Student: How does a nanobody grip a largely helical surface where charged side chains lie among hydrophobic ones and exposed backbone groups? The target is a DUF2384 domain-containing protein from Aeromonas.

Target sequence: MPCDPLGAHQWIVAGVAPDIVYRLAELMKTDVGTVCQWADIGQSTLARKLRIAAPLSISQGARVYGVAQALDAALVFHRNDTVKTLSWLNRTAWGLGGVAPAKLLATPMGVQAVVDLVGRIRHGVCL

Starting nanobody: DVQLQASGGGSVQAGGSLRLSCVASQNIDSDWTVGWYRQVPGSQRERVALIIRDRIDYAGSVEGRFTISRDNAKNSIYLQMNNLKPEDSAVYYCRAALYGNYWGQGTQVTVSS

A model of the two together, with the target as the first chain:
């Protein structure tokens, strides 16, 4: 997955393969429905796009990219422990106004808040 | 970029078997989604079989008759097609996807009554 902003933009507008949602679910050892909730994508829409090999829309692809960014940051913070990362994602955080990180992943602003929170915790700031 | 070369299509009578092969120009490991789609002229392309990490998905119309496999050491994807029916006649396309999508050029399968 492209890490640079221009590469990410080009990838998203070219059409993100729906397969990535299933791969994220497998990598996190969670179900596809949970990843769909994070990215605000309907499960039936996703299944149809996989069946006919249709790409995600630009907005859907952007949301999946944001979810992947947040998951990467959270995994790095938890030394790739998926159990701890999933638990953390579902736990309310004072640094997020009492909202769980998993509730913020469908917008780029929410993704940035989650990524920033991980950065503050890593530097010894408890939020 | 990954290039995919599909082969193994042909003509067979109903009840027969064929094995499709697809060779990738670069290493494809278990992180890659691999699979087969098929298309009949005038219809949209449809999934036949996919391997997504540890899961294998088949179209209901082929389950029990078709088997997908991969050999990462040979960068190859296979589709064993048994008990073929005239309805299975189509161009079969192999696909490999990680972040982008890559398609083979297709191989024709024709099943006669």
């Amino acid at each position: 997955m492209p890490c640079d902003p221009l590469g990410a933009h080009q990838w998203i507008v070219a059409g993100v393969a729906p397969d990535i949602v299933y791969r994220l679910a497998e990598l996190m050892k969670t179900d596809v429905g949970t990843v769909c909730q994070w990215a605000d994508i309907g499960q039936s829409t996703l299944a149809r796009k996989l069946r006919i090999a249709a790409p995600l829309s630009i907005s859907q692809g952007a949301r999946v990219y944001g979810v992947a960014q947040a998951l990467d940051a959270a995994l790095v913070f938890h030394r790739n422990d998926t159990v701890k990362t999933l638990s953390w994602l579902n736990r309310t955080a004072w640094g997020l106004g009492g909202v769980a990180p998993a509730k913020l992943l469908a917008t780029p602003m929410g993704v940035q808040a989650v990524v920033d929170l991980v950065g503050r915790i890593r530097h010894g700031v408890c939020l | 970029d990954v290039q995919l070369q599909a082969s193994g299509g042909g003509s067979v009578q109903a009840g027969g078997s064929l094995r499709l092969s697809c060779v990738a120009s670069q290493n494809i490991d278990s992180d890659w989604t691999v699979g087969w789609y098929r298309q009949v002229p005038g219809s949209q392309r449809e999934r036949v079989a996919l391997i997504i990490r540890d899961r294998i998905d088949y179209a209901g119309s082929v389950e029990g008759r078709f088997t997908i496999s991969r050999d990462n050491a040979k960068n190859s994807i296979y589709l064993q097609m048994n008990n073929l029916k005239p309805e299975d006649s189509a161009v079969y396309y192999c696909r490999a996807a990680l972040y982008g999508n890559y398609w083979g050029q297709g191989t024709q399968v024709t099943v006669s009554s």

Tutor: It needs to cover the nonpolar parts while giving polar groups partners. The structures here are models, and every effect on binding is a prediction drawn from them. Numbering is sequential along each chain, with no antibody scheme.

Initially, the binder's CDR3 loop pairs Arg95 with target Asp19 and reaches target Trp11 with Tyr99. CDR2 lies against target Tyr22 and Glu26, while framework Tyr37 and Arg47 hydrogen-bond to the backbone of target Leu50 and Arg51. Each step alters the best binder so far, the reference, beginning with this one.

Student: What comes of Asp54 to Gly in CDR2 with Tyr99 to Phe in CDR3?

Tutor: The pair is predicted to bind worse. Glycine removes a negative charge near target Glu26, while phenylalanine still touches target Met1 and Trp11 but cannot hydrogen-bond to the Met1 backbone. That lost bond or a looser loop may outweigh the relieved repulsion.

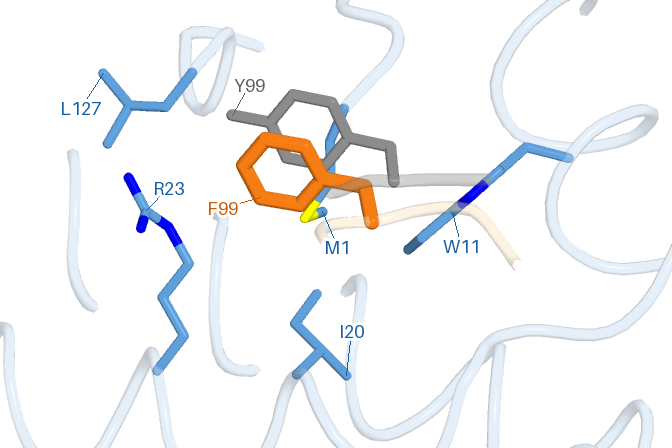
Tyr99 to Phe near target Met1 and Trp11, with the old side chain gray, the new one orange and target residues blue. Throughout, dashed lines are the polar contacts of just the one model drawn; the discussion ignores those that don't recur across predictions.

Student: And Arg55 to Ile in CDR2, with Leu98 to Asn in CDR3?

Tutor: This is expected to be a much weaker binder. Arg55 lies against target Tyr22, and Leu98 makes a backbone hydrogen bond with target Arg23. The variant cannot be placed reliably, so its contacts are unknown.

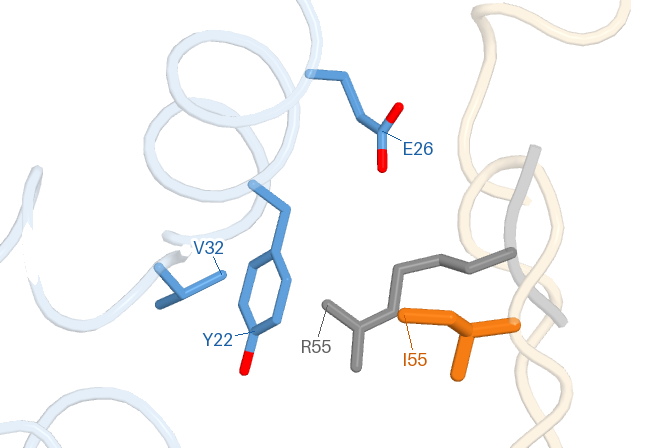
Arg55 to Ile, with target Tyr22 and Glu26.

Student: What about Arg53 to His in CDR2 and Tyr99 to Trp?

Tutor: They are predicted to be tolerated, without gain. Histidine gives up arginine's contacts with target Arg23, Glu26 and Leu27, while the larger tryptophan trades target Trp11 for neighbors including Val16, Ile20 and Tyr65. The effects may cancel, and the reference stays.

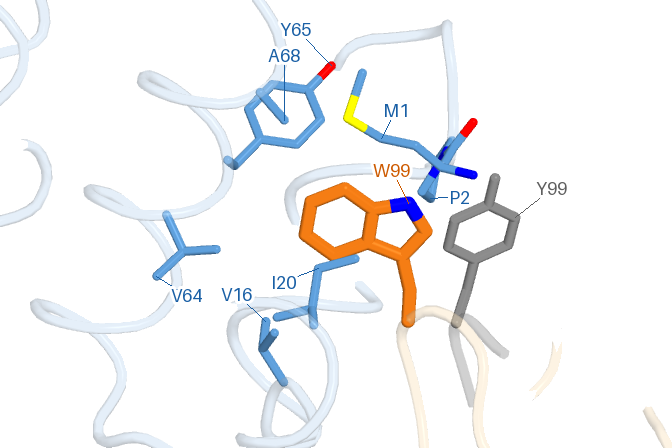
Tyr99 to Trp among target Val16, Ile20 and Tyr65.

Student: Suppose CDR2 takes Ile52 to Gln and Arg55 to Lys?

Tutor: That underperforms badly in silico, with no trustworthy binding arrangement. Both original side chains rest on target Tyr22, whose ring may suit isoleucine and the flat tip of arginine better than their replacements.

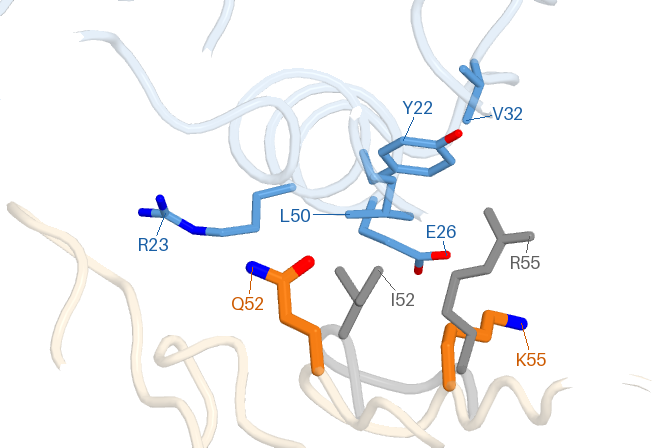
Ile52 to Gln and Arg55 to Lys, overlaid on the reference pose near target Tyr22.

Student: How does Arg53 to Ala fare with Tyr99 to Phe?

Tutor: It is predicted to bind about equally well, leaving the reference in place. Alanine retains only the contact with target Glu26, and phenylalanine again lacks the bond to target Met1. Binder Ile52 newly reaches target Asp19 and Leu50, perhaps compensating.

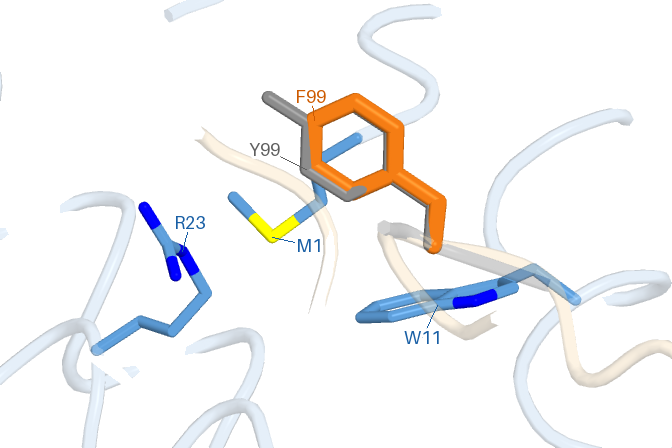
Tyr99 to Phe beside target Met1, Trp11 and Arg23.

Student: And Arg53 to Val, with Asn101 to Gln in CDR3?

Tutor: The combination is predicted to be advantageous and becomes the reference. Valine sits against target Tyr22, Arg23 and Glu26 without bringing a positive charge near Arg23. Where asparagine only grazes target Ala17, the longer glutamine hydrogen-bonds to the backbone of target Ala53. Binder Thr33 also gains a bond to target Asp19, so the credit cannot be apportioned.

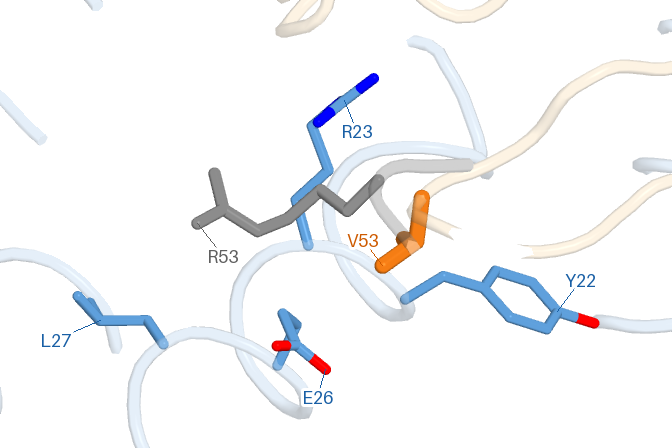
Arg53 to Val against target Tyr22, Arg23 and Glu26.

Student: What happens with Thr33 to Ser in CDR1 and Tyr99 to Phe?

Tutor: This outperforms the reference in silico, and both substitutions carry forward. Serine keeps the hydrogen bond to target Asp19. Phenylalanine loses bonds to target Met1 and Trp11 but stays against them and Ile20, and preserves a backbone bond with target Ala17. The contacts don't explain the gain.

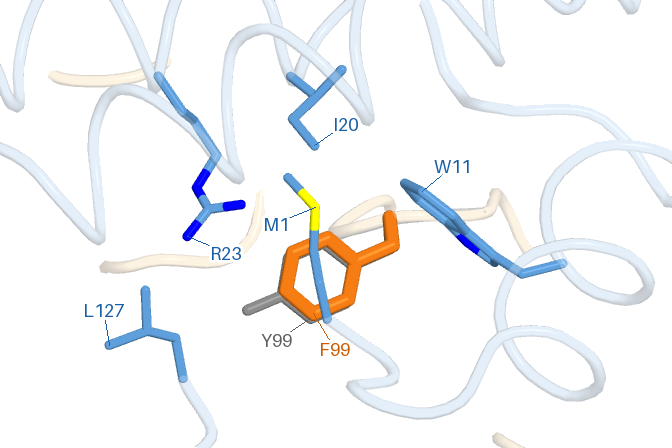
Tyr99 to Phe among target Met1, Trp11 and Ile20.

Student: What of Asp54 to Gly with Gly100 to His in CDR3?

Tutor: Expect a stronger binder, which becomes the reference. Gly100 hardly meets the target, whereas histidine lies against target Trp11 and Ala14 and hydrogen-bonds to the Trp11 backbone. Gly54 makes no lasting contact but removes the like charge near target Glu26. Since it also appears in the first step, its own value is uncertain.

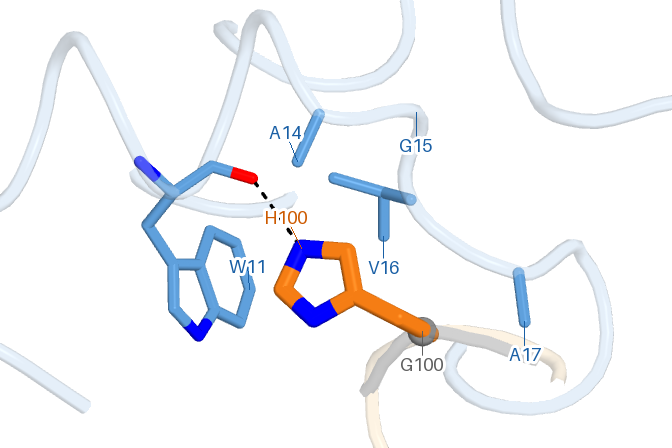
Gly100 to His beside target Trp11 and Ala14.

Student: How about Ser33 to Arg and Ile52 to Asn?

Tutor: Together they are predicted to be severely damaging. Arginine touches target Asp19 but replaces serine's hydrogen bond with no salt bridge. Asparagine abandons isoleucine's contacts with target Asp19, Tyr22 and Leu50, and binder Val53 and Leu98 lose contacts too, suggesting a wider loosening.

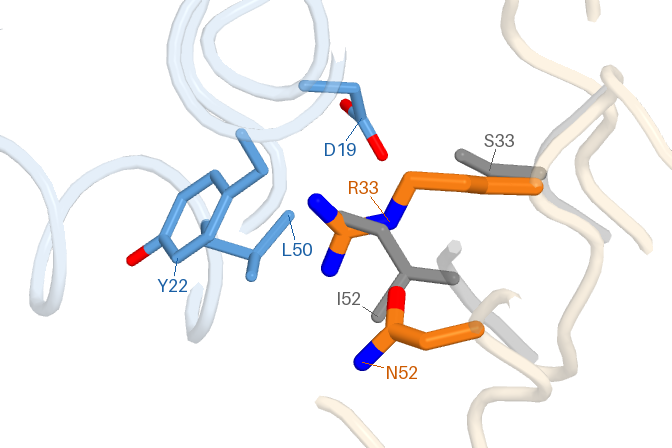
Ser33 to Arg and Ile52 to Asn near target Asp19, Tyr22 and Leu50.

Student: And within CDR3, Arg95 to Phe and Leu98 to Ser?

Tutor: That variant is predicted to bind worse. Phenylalanine forfeits the salt bridge to target Asp19, and serine exchanges leucine's packing on target Arg23 for a backbone hydrogen bond. A new salt bridge from binder Asp31 to that arginine apparently cannot make up the difference.

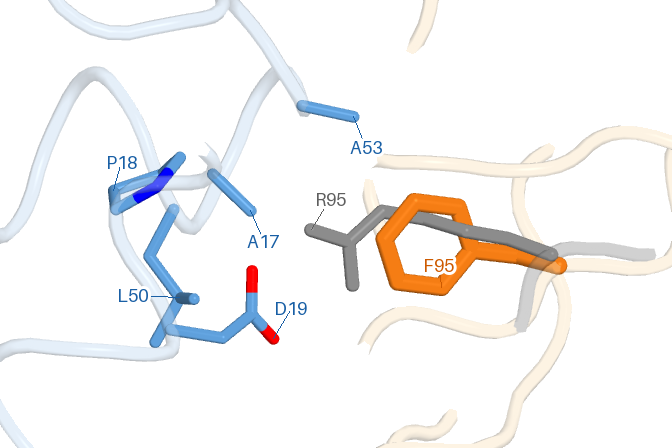
Arg95 to Phe near target Asp19 and Ala53.

Student: What do Phe99 to Leu and Gln101 to Leu do?

Tutor: They underperform in silico. Leu99 keeps target Trp11 but loses Ile20. Leu101 finds target Ala17, Pro18, Ala54 and Pro55, yet cannot hydrogen-bond to Ala53 as glutamine does, and binder His100 loses its bond as well. The added nonpolar contact seems not to repay these losses.

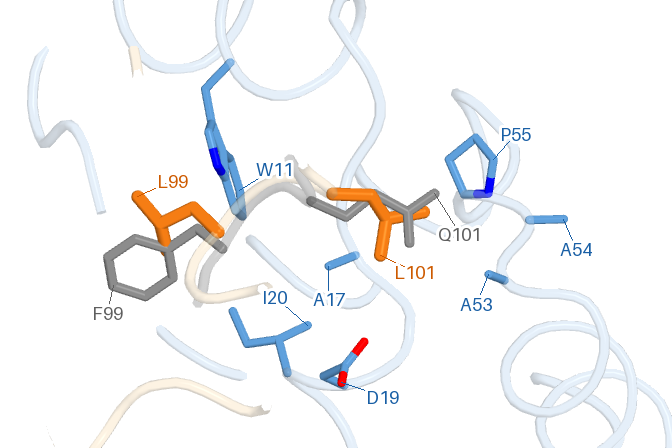
Phe99 to Leu and Gln101 to Leu, with target Trp11, Ile20, Ala53 and Pro55.

Student: What if Arg95 to Phe comes with Leu98 to Asp?

Tutor: Binding is predicted to be far worse. The salt bridge to target Asp19 disappears again, and Asp98 makes a backbone bond with target Arg23 but no salt bridge. Only position 98 differs from the serine variant, so aspartate looks the poorer choice, possibly because its charge goes unpaired near target Asp19.

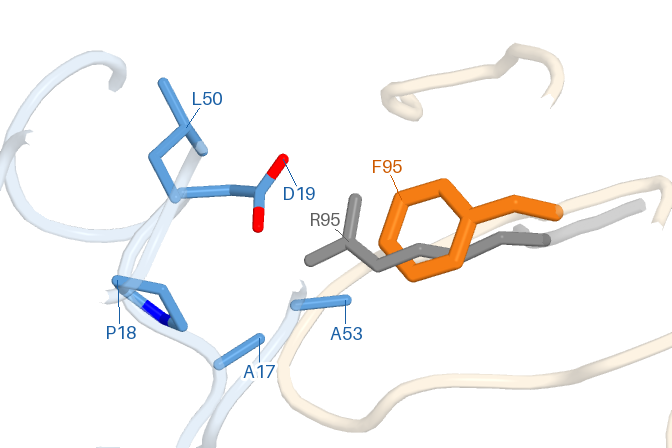
Arg95 to Phe, with target Pro18, Asp19 and Leu50.

Student: And Ile52 to Val with Phe99 to Tyr?

Tutor: Predicted binding is essentially unchanged, so the reference stands. The shorter valine keeps target Tyr22 but loses Asp19 and Leu50. Tyrosine holds on to target Trp11 and the Ala17 backbone, touching Met1 instead of Ile20. Both preserve the side chain's general character, which may explain the tolerance.

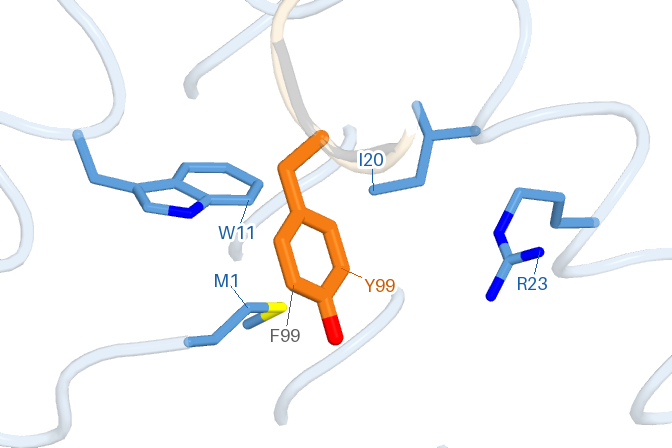
Phe99 to Tyr near target Met1, Trp11 and Ile20.

Student: What follows from His100 to Phe and Gln101 to Asn?

Tutor: A much weaker binder is expected. Phenylalanine still covers target Trp11 and Ala14 but has no ring nitrogen to bond with the Trp11 backbone. Asparagine keeps the bond to target Ala53 while losing the packing there. Either loss could matter.

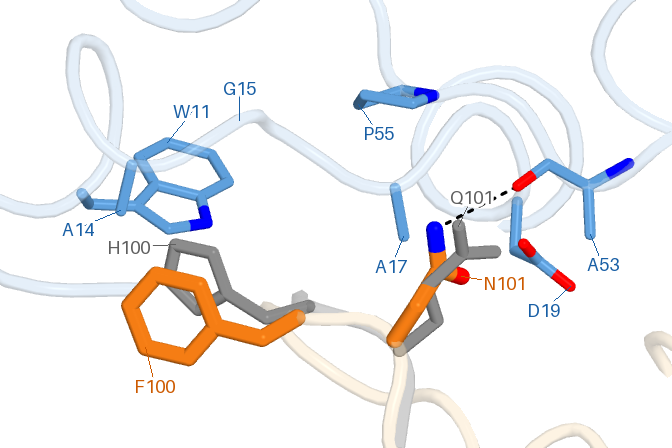
His100 to Phe and Gln101 to Asn, with target Trp11, Ala14 and Ala53.

Student: How do Phe99 to Ile and His100 to Trp compare?

Tutor: They are predicted to bind worse than the reference. Tryptophan reproduces histidine's contacts, including the hydrogen bond, while isoleucine loses target Ile20. This echoes Leu99 and suggests that an aromatic ring suits position 99, though tryptophan's bulk could also contribute.

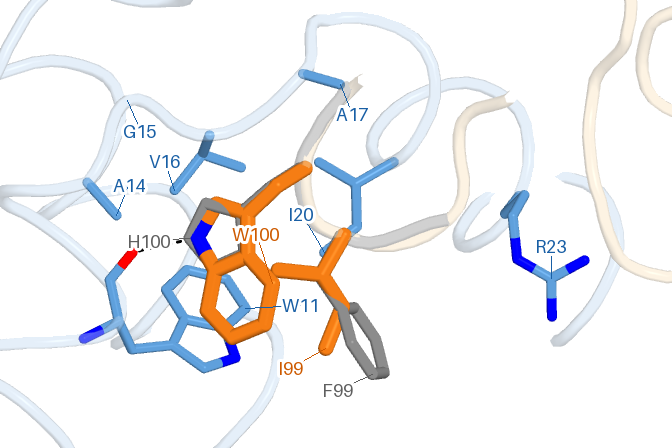
Phe99 to Ile and His100 to Trp near target Trp11, Ala14 and Ile20.

Student: And Ser33 to Lys with Leu98 to Glu?

Tutor: The pair is predicted to be highly damaging, and the model finds no dependable placement. Lysine and glutamate look complementary to target Asp19 and Arg23, but they may fit less well than serine's short hydrogen bond and leucine's nonpolar contact.

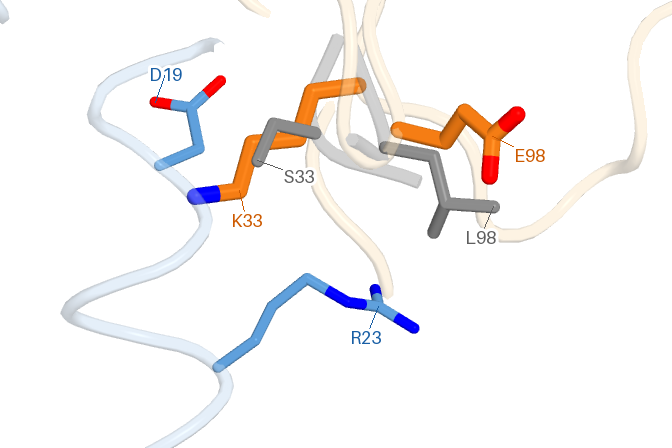
Ser33 to Lys and Leu98 to Glu, with target Asp19 and Arg23.

Student: Which design comes out best overall?

Tutor: The one carrying Ser33, Val53, Gly54, Phe99, His100 and Gln101. It is predicted to bind far better than the start, with a confidently modeled interface.

Final sequence: DVQLQASGGGSVQAGGSLRLSCVASQNIDSDWSVGWYRQVPGSQRERVALIIVGRIDYAGSVEGRFTISRDNAKNSIYLQMNNLKPEDSAVYYCRAALFHQYWGQGTQVTVSS

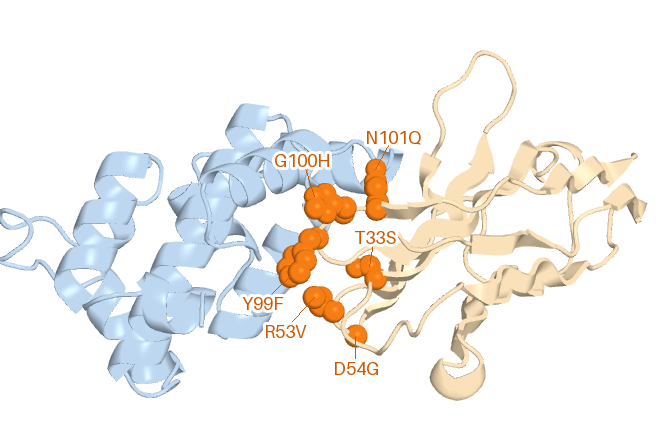
The final complex, with the target pale blue, the binder pale orange and side chains that differ from the start as orange spheres.

Student: What does this target want from a binder?

Tutor: The predictions favor meeting target Asp19 with binder Arg95 and a small hydroxyl side chain at 33. They favor branched nonpolar residues at binder 52 and 53 against target Tyr22, and leucine at 98 against target Arg23. Near target Trp11, they favor an aromatic at binder 99 and a hydrogen-bonding ring, histidine, at 100. Binder Gln101 reaches the backbone of target Ala53, beside the unchanged framework bonds from Tyr37 and Arg47.

They disfavor long positive side chains at binder 33, polar amides at 52, acids at 98 and aliphatic residues at 99. Replacing Arg55 or Arg95 also looks risky. Because substitutions come in pairs, most of these preferences are inferences about combinations.